# Designing a nanobody against AmmeMemoRadiSam system protein B

The target is AmmeMemoRadiSam system protein B from Thermococci, possibly a single domain of it.

Target sequence: MVIASTDMMHYGYAYGYMPFRARGDDLLGRIREWDFRVIQKILEFDYKGMFDEIRKMDHTMCGPGGVATAIVFSRLSGAVEAEVLHYTTSFEVSRSTDAIVGYVSIVMRKA

Starting nanobody, numbered sequentially along the chain: DVQLVESGGGLVQPGGSLRLSCAASESIFSHRMMAWYRQGPGEQRELVAVILADGLTFYADSVKGRFTISRDNAKNMVYLLMSNLRPEDTAVYYCNRSPLGPWGQGTQVTVSS

The two are predicted to dock like this:
Amino acid sequence: MVIASTDMMHYGYAYGYMPFRARGDDLLGRIREWDFRVIQKILEFDYKGMFDEIRKMDHTMCGPGGVATAIVFSRLSGAVEAEVLHYTTSFEVSRSTDAIVGYVSIVMRKA
Amino acid sequence: DVQLVESGGGLVQPGGSLRLSCAASESIFSHRMMAWYRQGPGEQRELVAVILADGLTFYADSVKGRFTISRDNAKNMVYLLMSNLRPEDTAVYYCNRSPLGPWGQGTQVTVSS
Repeated sequence: MVIASTDMMHYGYAYGYMPFRARGDDLLGRIREWDFRVIQKILEFDYKGMFDEIRKMDHTMCGPGGVATAIVFSRLSGAVEAEVLHYTTSFEVSRSTDAIVGYVSIVMRKA
Repeated sequence: DVQLVESGGGLVQPGGSLRLSCAASESIFSHRMMAWYRQGPGEQRELVAVILADGLTFYADSVKGRFTISRDNAKNMVYLLMSNLRPEDTAVYYCNRSPLGPWGQGTQVTVSS
């Protein structure tokens, strides 16, 4: 069993990264969907596709090399399932839209 | 072992709607992420929608705003409500947790005028 946890998008004026604009609850939904384009590749054990998406999006995910290592190690260890255990944003705590960070925890395990 | 049975597919006109169902044994479904995949003619299987154990959902860009994944833990069911269907949504749809299988029979969705 391998667990990867990482910061995903760093959205907002404070980060100089606003690939889209939206208001209220729609903003959080857009951020979640933006992060999912990368998360989807991780769930497929597709670390090359993960890097391709990050490059296309100019995505601000922390430590993609470490996540790629976790993918490879988990597959060599017999993992066949990848599951998002938790996804959240800093907005859930700070309630600020000036700077929003996505967070994800993913487990990779045998069936 | 878990068996996953997909149903609810059919032939529908563009702009139409369908609701797909996925039934599984109750011991596994309610505390885990579940997903819908699809495979169109000559295409690779692709992830379409995901629902987490806590109910949070994710969607592929191609279906965002048109598809809704949901679950009923009491019945060990996962659903995919598909609206405003397009010809490119034509595929066999599968539910699973693993991108590597094993896969059920799936349910065919055909969108054609």

All structures here are computed, and every verdict on binding is a prediction rather than a measurement.

## 1. Candidate L52Y/S98H

Problem: Evaluate the effect of L52Y/S98H on predicted affinity, taking the starting nanobody as the baseline.

Solution: Predicted affinity falls sharply, and the model cannot place the binder reliably. In the baseline, L52 in CDR2 rests against target V84, while S98 in CDR3 hydrogen-bonds to the backbone of target V80. Both replacements bring rings that may crowd this strand, though their effects cannot be separated.

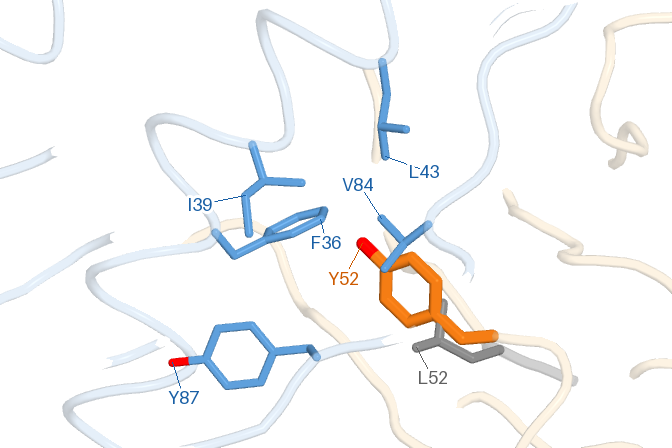
L52Y overlaid on the baseline pose near target V84 and Y87, with the old side chain gray, the new one orange and target residues blue. These views use one predicted model apiece and draw its polar contacts as dashes; the text counts only contacts that most of the models share.

## 2. Candidate M33I

Problem: In the model, does M33I tighten or loosen the complex?

Solution: It greatly loosens the modelled complex, leaving no dependable pose. M33 in CDR1 nestles against target L43, E83 and V84 and makes a backbone hydrogen bond to E83. Isoleucine is also hydrophobic, but it is shorter and branches near the backbone, so the site probably needs methionine's flexible reach.

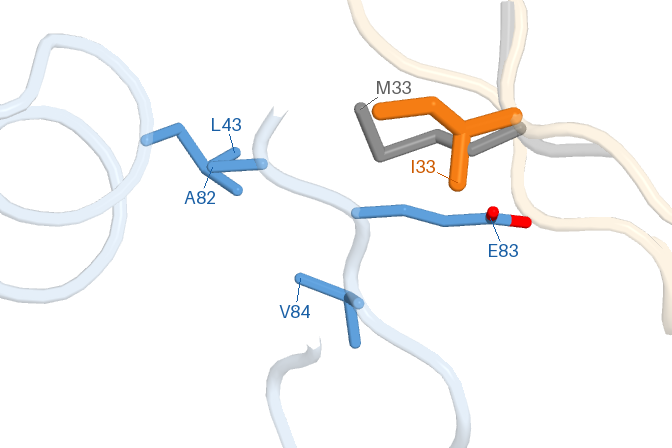
M33I overlaid on the baseline pose, with target L43, A82, E83 and V84.

## 3. Candidate D54P/Y59L

Problem: Would D54P/Y59L be expected to strengthen the binder's grip?

Solution: No, the predicted grip is far weaker and the pose uncertain. In CDR2, D54 only grazes target H86 and Y59 only grazes target F36, so lost contacts explain little. Proline may distort the loop, but that is an inference.

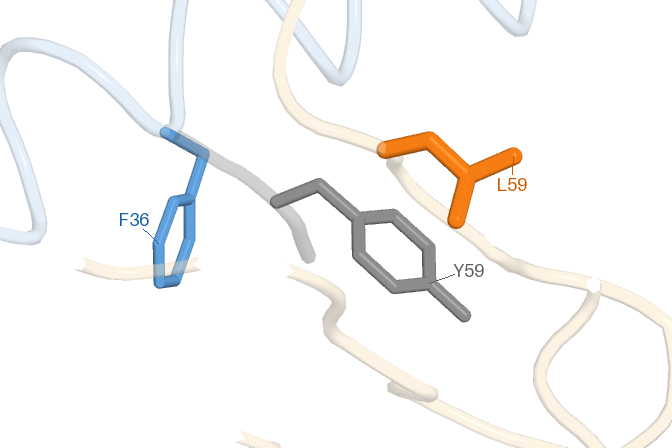
Y59L beside target F36.

## 4. Candidate T57P

Problem: How does T57P affect predicted affinity?

Solution: Predicted affinity increases, and this becomes the baseline. Like threonine, P57 in CDR2 makes a backbone hydrogen bond to target R32. Elsewhere, binder L47 slips off target F36, binder L100 leaves target F45, and binder K64 moves away from the like-charged target R30. Easing that repulsion may help, as may proline holding CDR2 in a suitable shape.

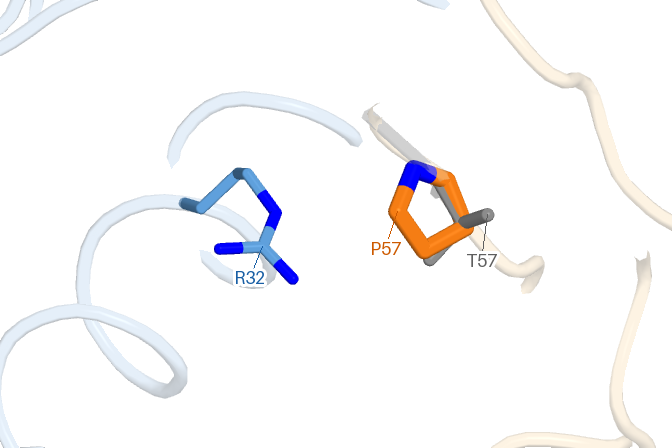
T57P beside target R32.

## 5. Candidate F58W

Problem: Does F58W make the modelled complex tighter or looser?

Solution: The modelled complex loosens, so the baseline stays. F58 in CDR2 sits against target R32, F36 and Y87. Tryptophan keeps these partners and also reaches target I39 and V84, while binder R32 gains a salt bridge to target E83. However, framework D61 loses its salt bridge to target R37. The larger ring may shift the binder at a cost that the extra packing does not repay.

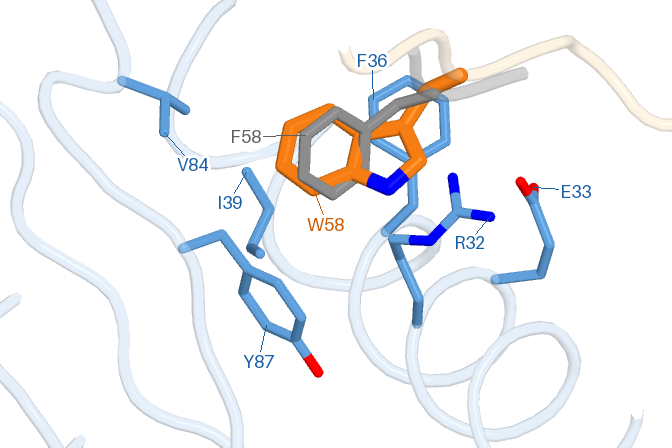
F58W among target R32, E33, F36, I39, V84 and Y87.

## 6. Candidate F58R/L100T

Problem: Is F58R/L100T predicted to give a firmer grip?

Solution: No, predicted binding is much weaker, with no trustworthy pose. Arginine replaces the binder's aromatic ring with a positive charge near target R32. Threonine shortens L100 in CDR3, which leans on target V80. Either repulsion or lost hydrophobic packing could be responsible.

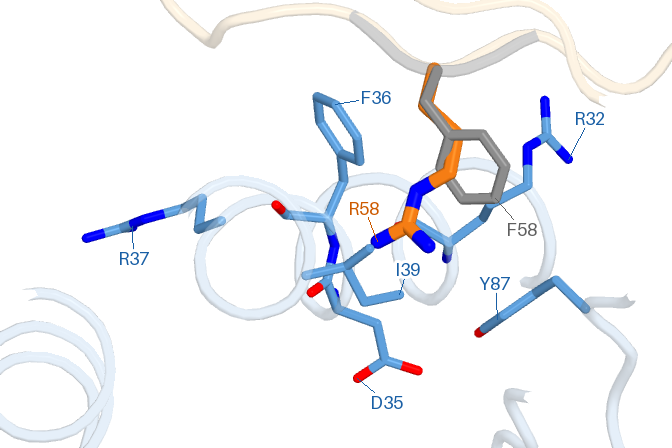
F58R overlaid on the baseline pose, with target R32, F36, R37 and Y87.

## 7. Candidate R32I/Y59E

Problem: Evaluate the effect of R32I/Y59E on computed affinity.

Solution: Computed affinity drops steeply, and the binder's placement is unresolved. Binder R32 in CDR1 forms a salt bridge with target E81 and lies against target E83 and R109, despite sharing R109's charge. Isoleucine cannot make that bridge. This is a plausible cause, although the new charge at binder position 59 may contribute.

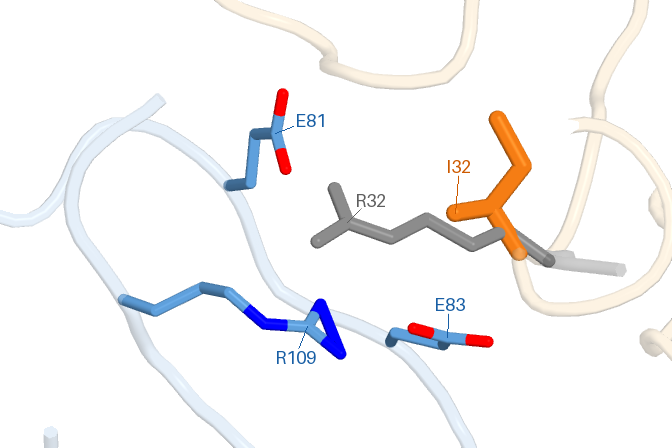
Binder R32I overlaid on the baseline pose, with target E81, E83 and R109.

## 8. Candidate P99V/L100N

Problem: In the model, does P99V/L100N tighten or loosen the complex?

Solution: It loosens the modelled complex. P99 in CDR3 touches target E44 and F45, whereas valine keeps only E44. At binder position 100, asparagine trades packing against target V80 for a hydrogen bond to its backbone. Binder R32 gains a salt bridge to target E83, but binder K64 again approaches target R30. The new polar contacts apparently fail to offset the losses.

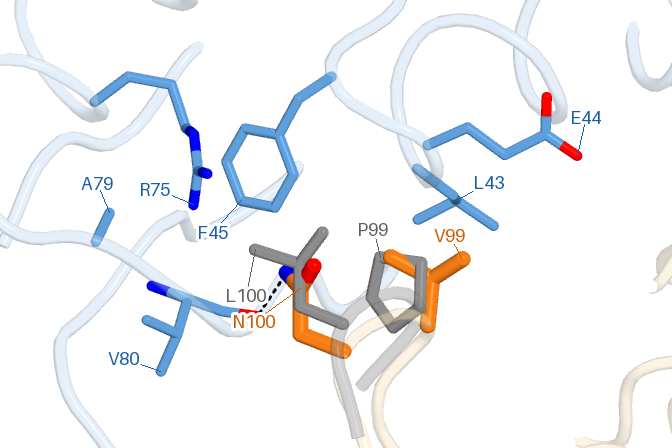
P99V/L100N with target E44, F45 and V80.

## 9. Candidate R32N/S98N

Problem: Would R32N/S98N strengthen the predicted grip?

Solution: No, it weakens the predicted grip severely, and no clear pose emerges. Asparagine lacks the charge and length with which binder R32 engages target E81. It is also bulkier than binder S98, which bonds to the backbone of target V80. Keeping both positions polar is not enough.

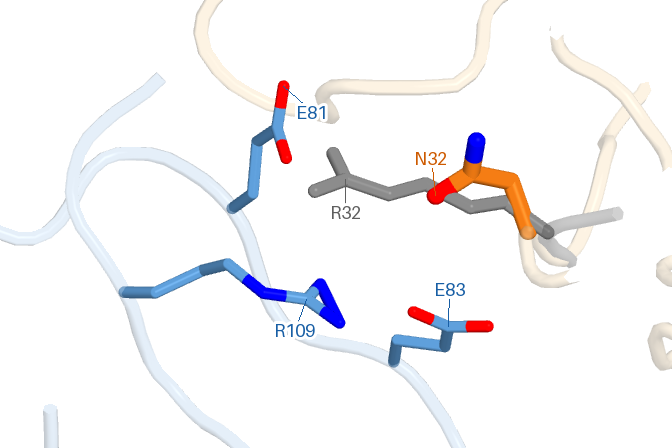
Binder R32N overlaid on the baseline pose, with target E81, E83 and R109.

## 10. Candidate Y59I

Problem: What does Y59I do to predicted affinity?

Solution: It has no discernible effect on predicted affinity and is not carried forward. Isoleucine, like tyrosine, only brushes target F36. Small shifts elsewhere, including binder K64 settling against target E33 but nearing target R30, bring no net benefit. The tyrosine ring seems dispensable.

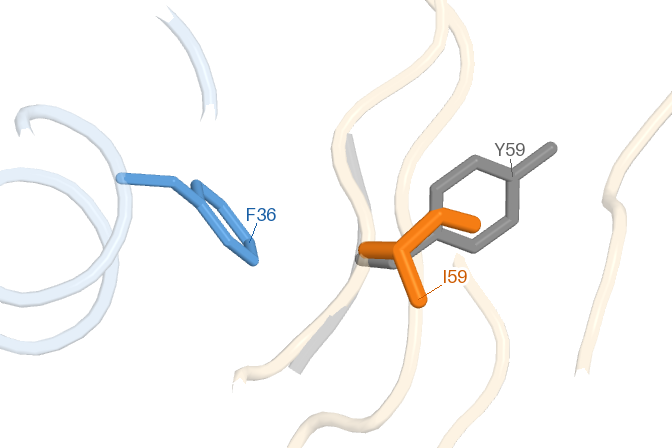
Y59I beside target F36.

## 11. Candidate S98W

Problem: Does S98W tighten or loosen the computed complex?

Solution: The computed complex is far looser, and its geometry is unreliable. Binder S98 sits close enough to hydrogen-bond to the backbone of target V80, probably leaving little room for tryptophan. Since this mutation comes alone, it also makes crowding at position 98 a credible factor in the earlier histidine and asparagine candidates.

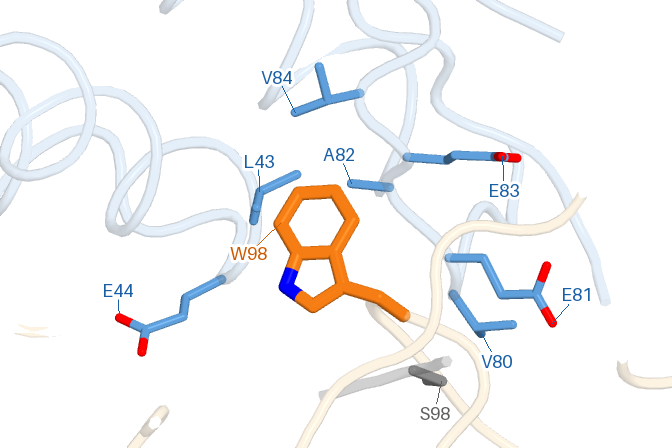
S98W overlaid on the baseline pose, with target L43, E44 and V80 through V84.

## 12. Candidate L52F/F58P

Problem: Should L52F/F58P give a stronger grip in the model?

Solution: No, the modelled grip is much weaker, without a credible pose. Phenylalanine adds bulk where binder L52 meets target V84. Proline removes the ring that binder F58 lays against target R32, F36 and Y87, and constrains the backbone directly after P57. Either change could upset CDR2.

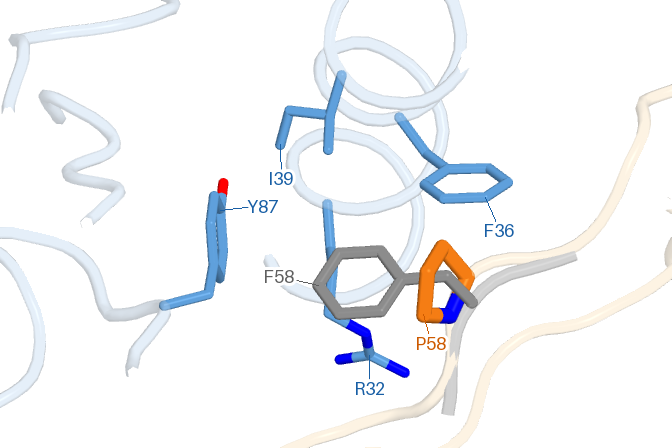
F58P overlaid on the baseline pose, with target R32, F36, I39 and Y87.

## 13. Candidate F58M/L100R

Problem: Evaluate the effect of F58M/L100R on predicted affinity.

Solution: Predicted affinity decreases greatly, and the binding arrangement is uncertain. Methionine keeps binder position 58 hydrophobic but offers no flat face to target F36 and Y87. Arginine brings a charge to where binder L100 meets the nonpolar target V80. Both look like poorer matches, but neither is tested alone.

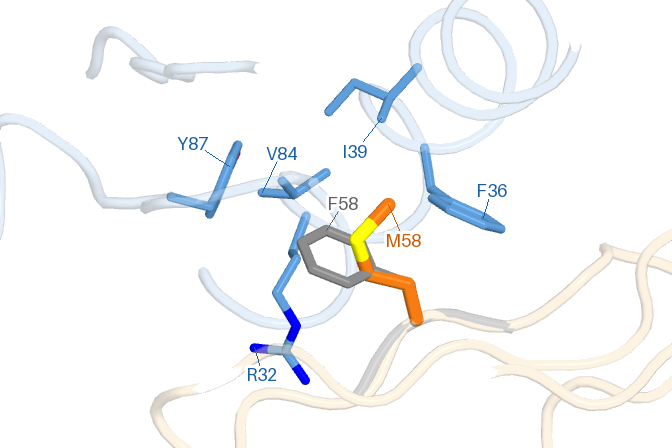
F58M overlaid on the baseline pose, with target R32, F36, I39, V84 and Y87.

## 14. Candidate R32Y/L52Q

Problem: Is the modelled complex tighter or looser with R32Y/L52Q?

Solution: It is much looser in the model, which finds no convincing pose. Tyrosine cannot reproduce binder R32's salt bridge to target E81, and glutamine puts a polar amide where binder L52 covers target V84. Every candidate replacing either residue has fared badly, though always with a second mutation present.

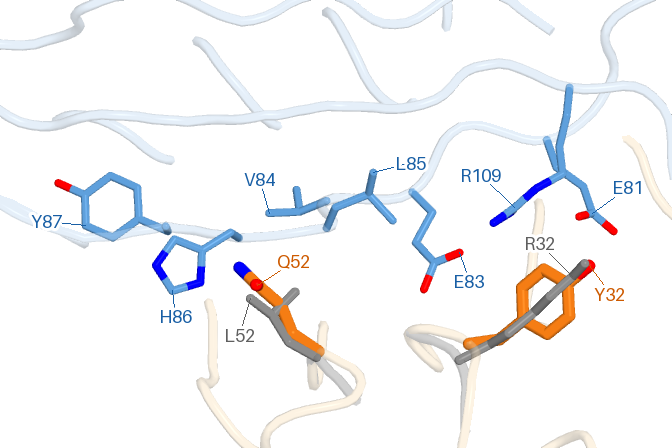
R32Y/L52Q overlaid on the baseline pose, with target E81, E83, V84 and R109.

## 15. Candidate F58L/P99S

Problem: Would F58L/P99S be predicted to strengthen binding?

Solution: No, predicted binding weakens drastically and the pose is in doubt. Leucine probably covers less of target R32, F36 and Y87 than binder F58 does. Serine gives up the rigid ring that binder P99 sets against target E44 and F45. The loss cannot be assigned to just one of them.

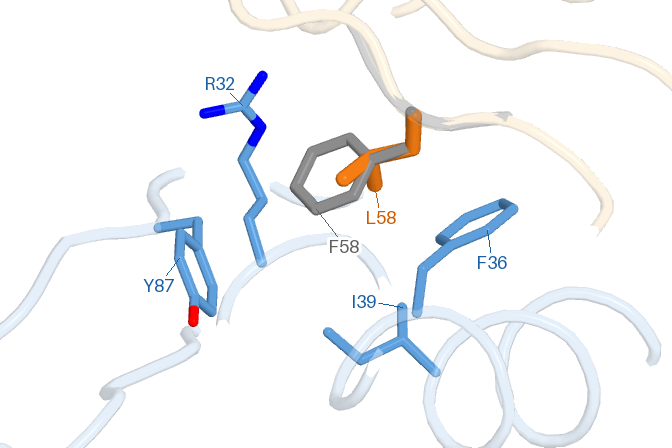
F58L overlaid on the baseline pose, with target R32, F36, I39 and Y87.

## 16. Candidate Y59H/G101L

Problem: How does computed affinity respond to Y59H/G101L?

Solution: Computed affinity rises, and both mutations join T57P in the baseline. Binder H59 still only skims target F36. In CDR3, G101 had no lasting contact, whereas leucine lies against target E81, probably along its nonpolar stem. Binder S98 trades its bond to target V80 for packing against E81, and binder P99 eases away from target E44. The added leucine contact is the likelier source of the gain, though this pair cannot prove it.

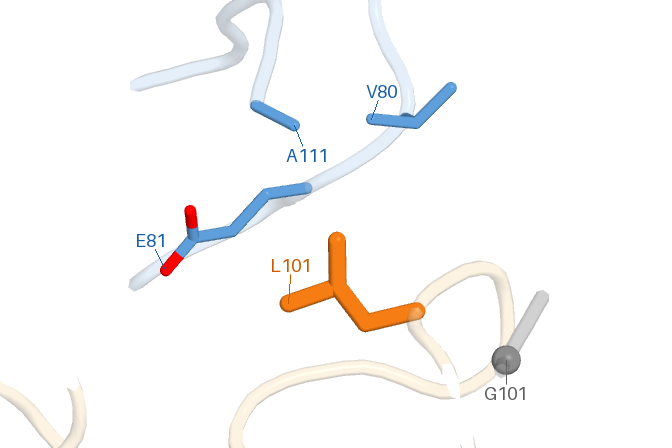
G101L with target V80, E81 and A111.

## 17. Candidate D54R/P99R

Problem: In the model, does D54R/P99R tighten or loosen the complex?

Solution: It tightens the modelled complex, and both mutations enter the baseline. Binder P99 had come to make only glancing contact with target L43 and E44, while arginine forms a salt bridge with E44. Binder R54 makes no steady contact, where aspartate grazed target H86. The new bridge is the apparent explanation, but an indirect contribution from R54 remains possible.

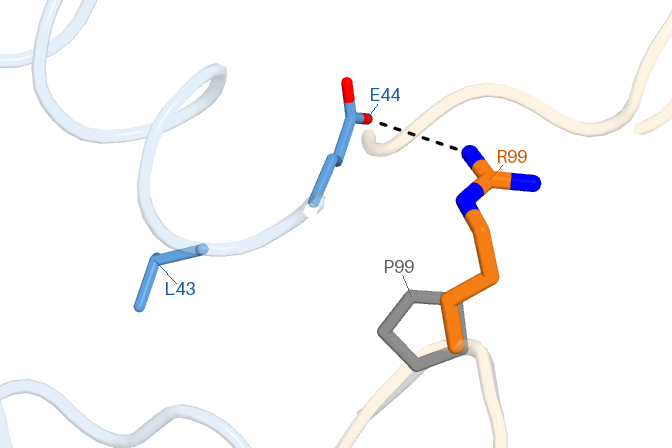
P99R with target L43 and E44.

## 18. Candidate L101K

Problem: Would L101K strengthen the binder's predicted grip?

Solution: No, it weakens the predicted grip, so leucine stays. Lysine might seem a natural partner for target E81, yet it makes no stable contact and forfeits leucine's packing. Binder S98 also loses the hydrogen bond it now makes to the backbone of target A82, and binder K64 leaves target E33. With binder R32 and R97 already paired to E81, another positive charge may have little to offer.

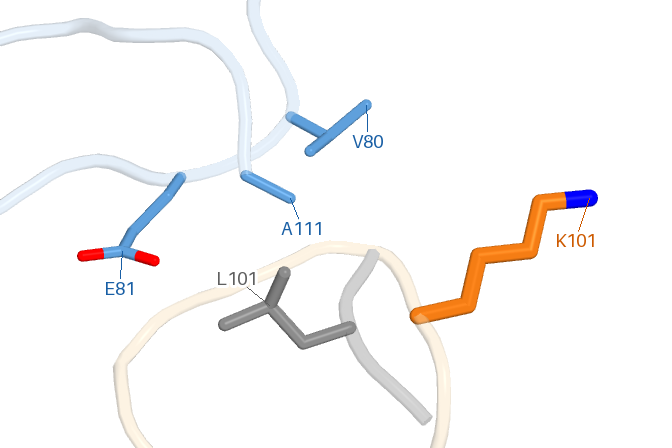
L101K with target V80, E81 and A111.

## The resulting design

The best design is candidate 17, which carries D54R/T57P/Y59H/P99R/G101L. It is predicted to bind far better than the starting nanobody, and its interface is modelled with confidence.

Final sequence: DVQLVESGGGLVQPGGSLRLSCAASESIFSHRMMAWYRQGPGEQRELVAVILARGLPFHADSVKGRFTISRDNAKNMVYLLMSNLRPEDTAVYYCNRSRLLPWGQGTQVTVSS

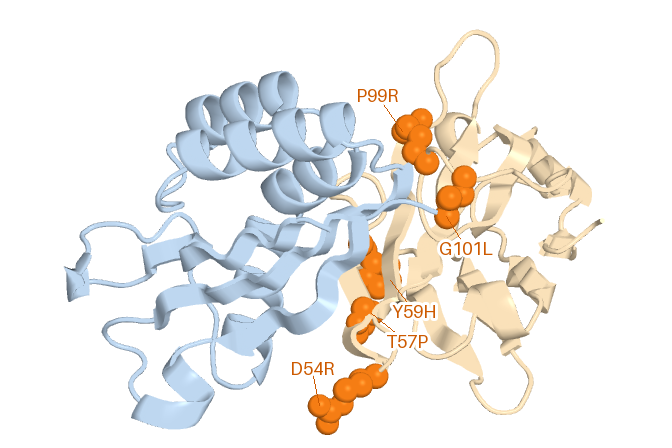
The whole final complex, with the target pale blue, the binder pale orange and side chains that differ from the start shown as orange spheres.

## What this target wants from a binder

The predictions favor close-fitting hydrophobic side chains across the target's helix and neighboring strands. Binder F58 meets target R32, F36 and Y87, supported by L47, V50 and L56, and even tryptophan does less well there. Flexible binder M33 suits the patch formed by target L43, E83 and V84, with binder L52 also covering V84. Proline at binder position 57 keeps the backbone bond to target R32, while position 59 tolerates some variety.

Around the acidic residues, the model favors binder R32 and R97 paired with target E81, and binder R99 paired with target E44. Alongside them it prefers a small serine at binder position 98, leucine at 100 against target F45 and V80, and leucine at 101 against target E81.

The predictions argue most directly against isoleucine at binder position 33, tryptophan at 58 or 98, and lysine at 101. Paired mutations also suggest avoiding nonaromatic residues at 58, polar ones at 100, and replacements for binder R32 or L52. Extra contacts or a nearby opposite charge do not guarantee better predicted binding, because the side chain also has to fit.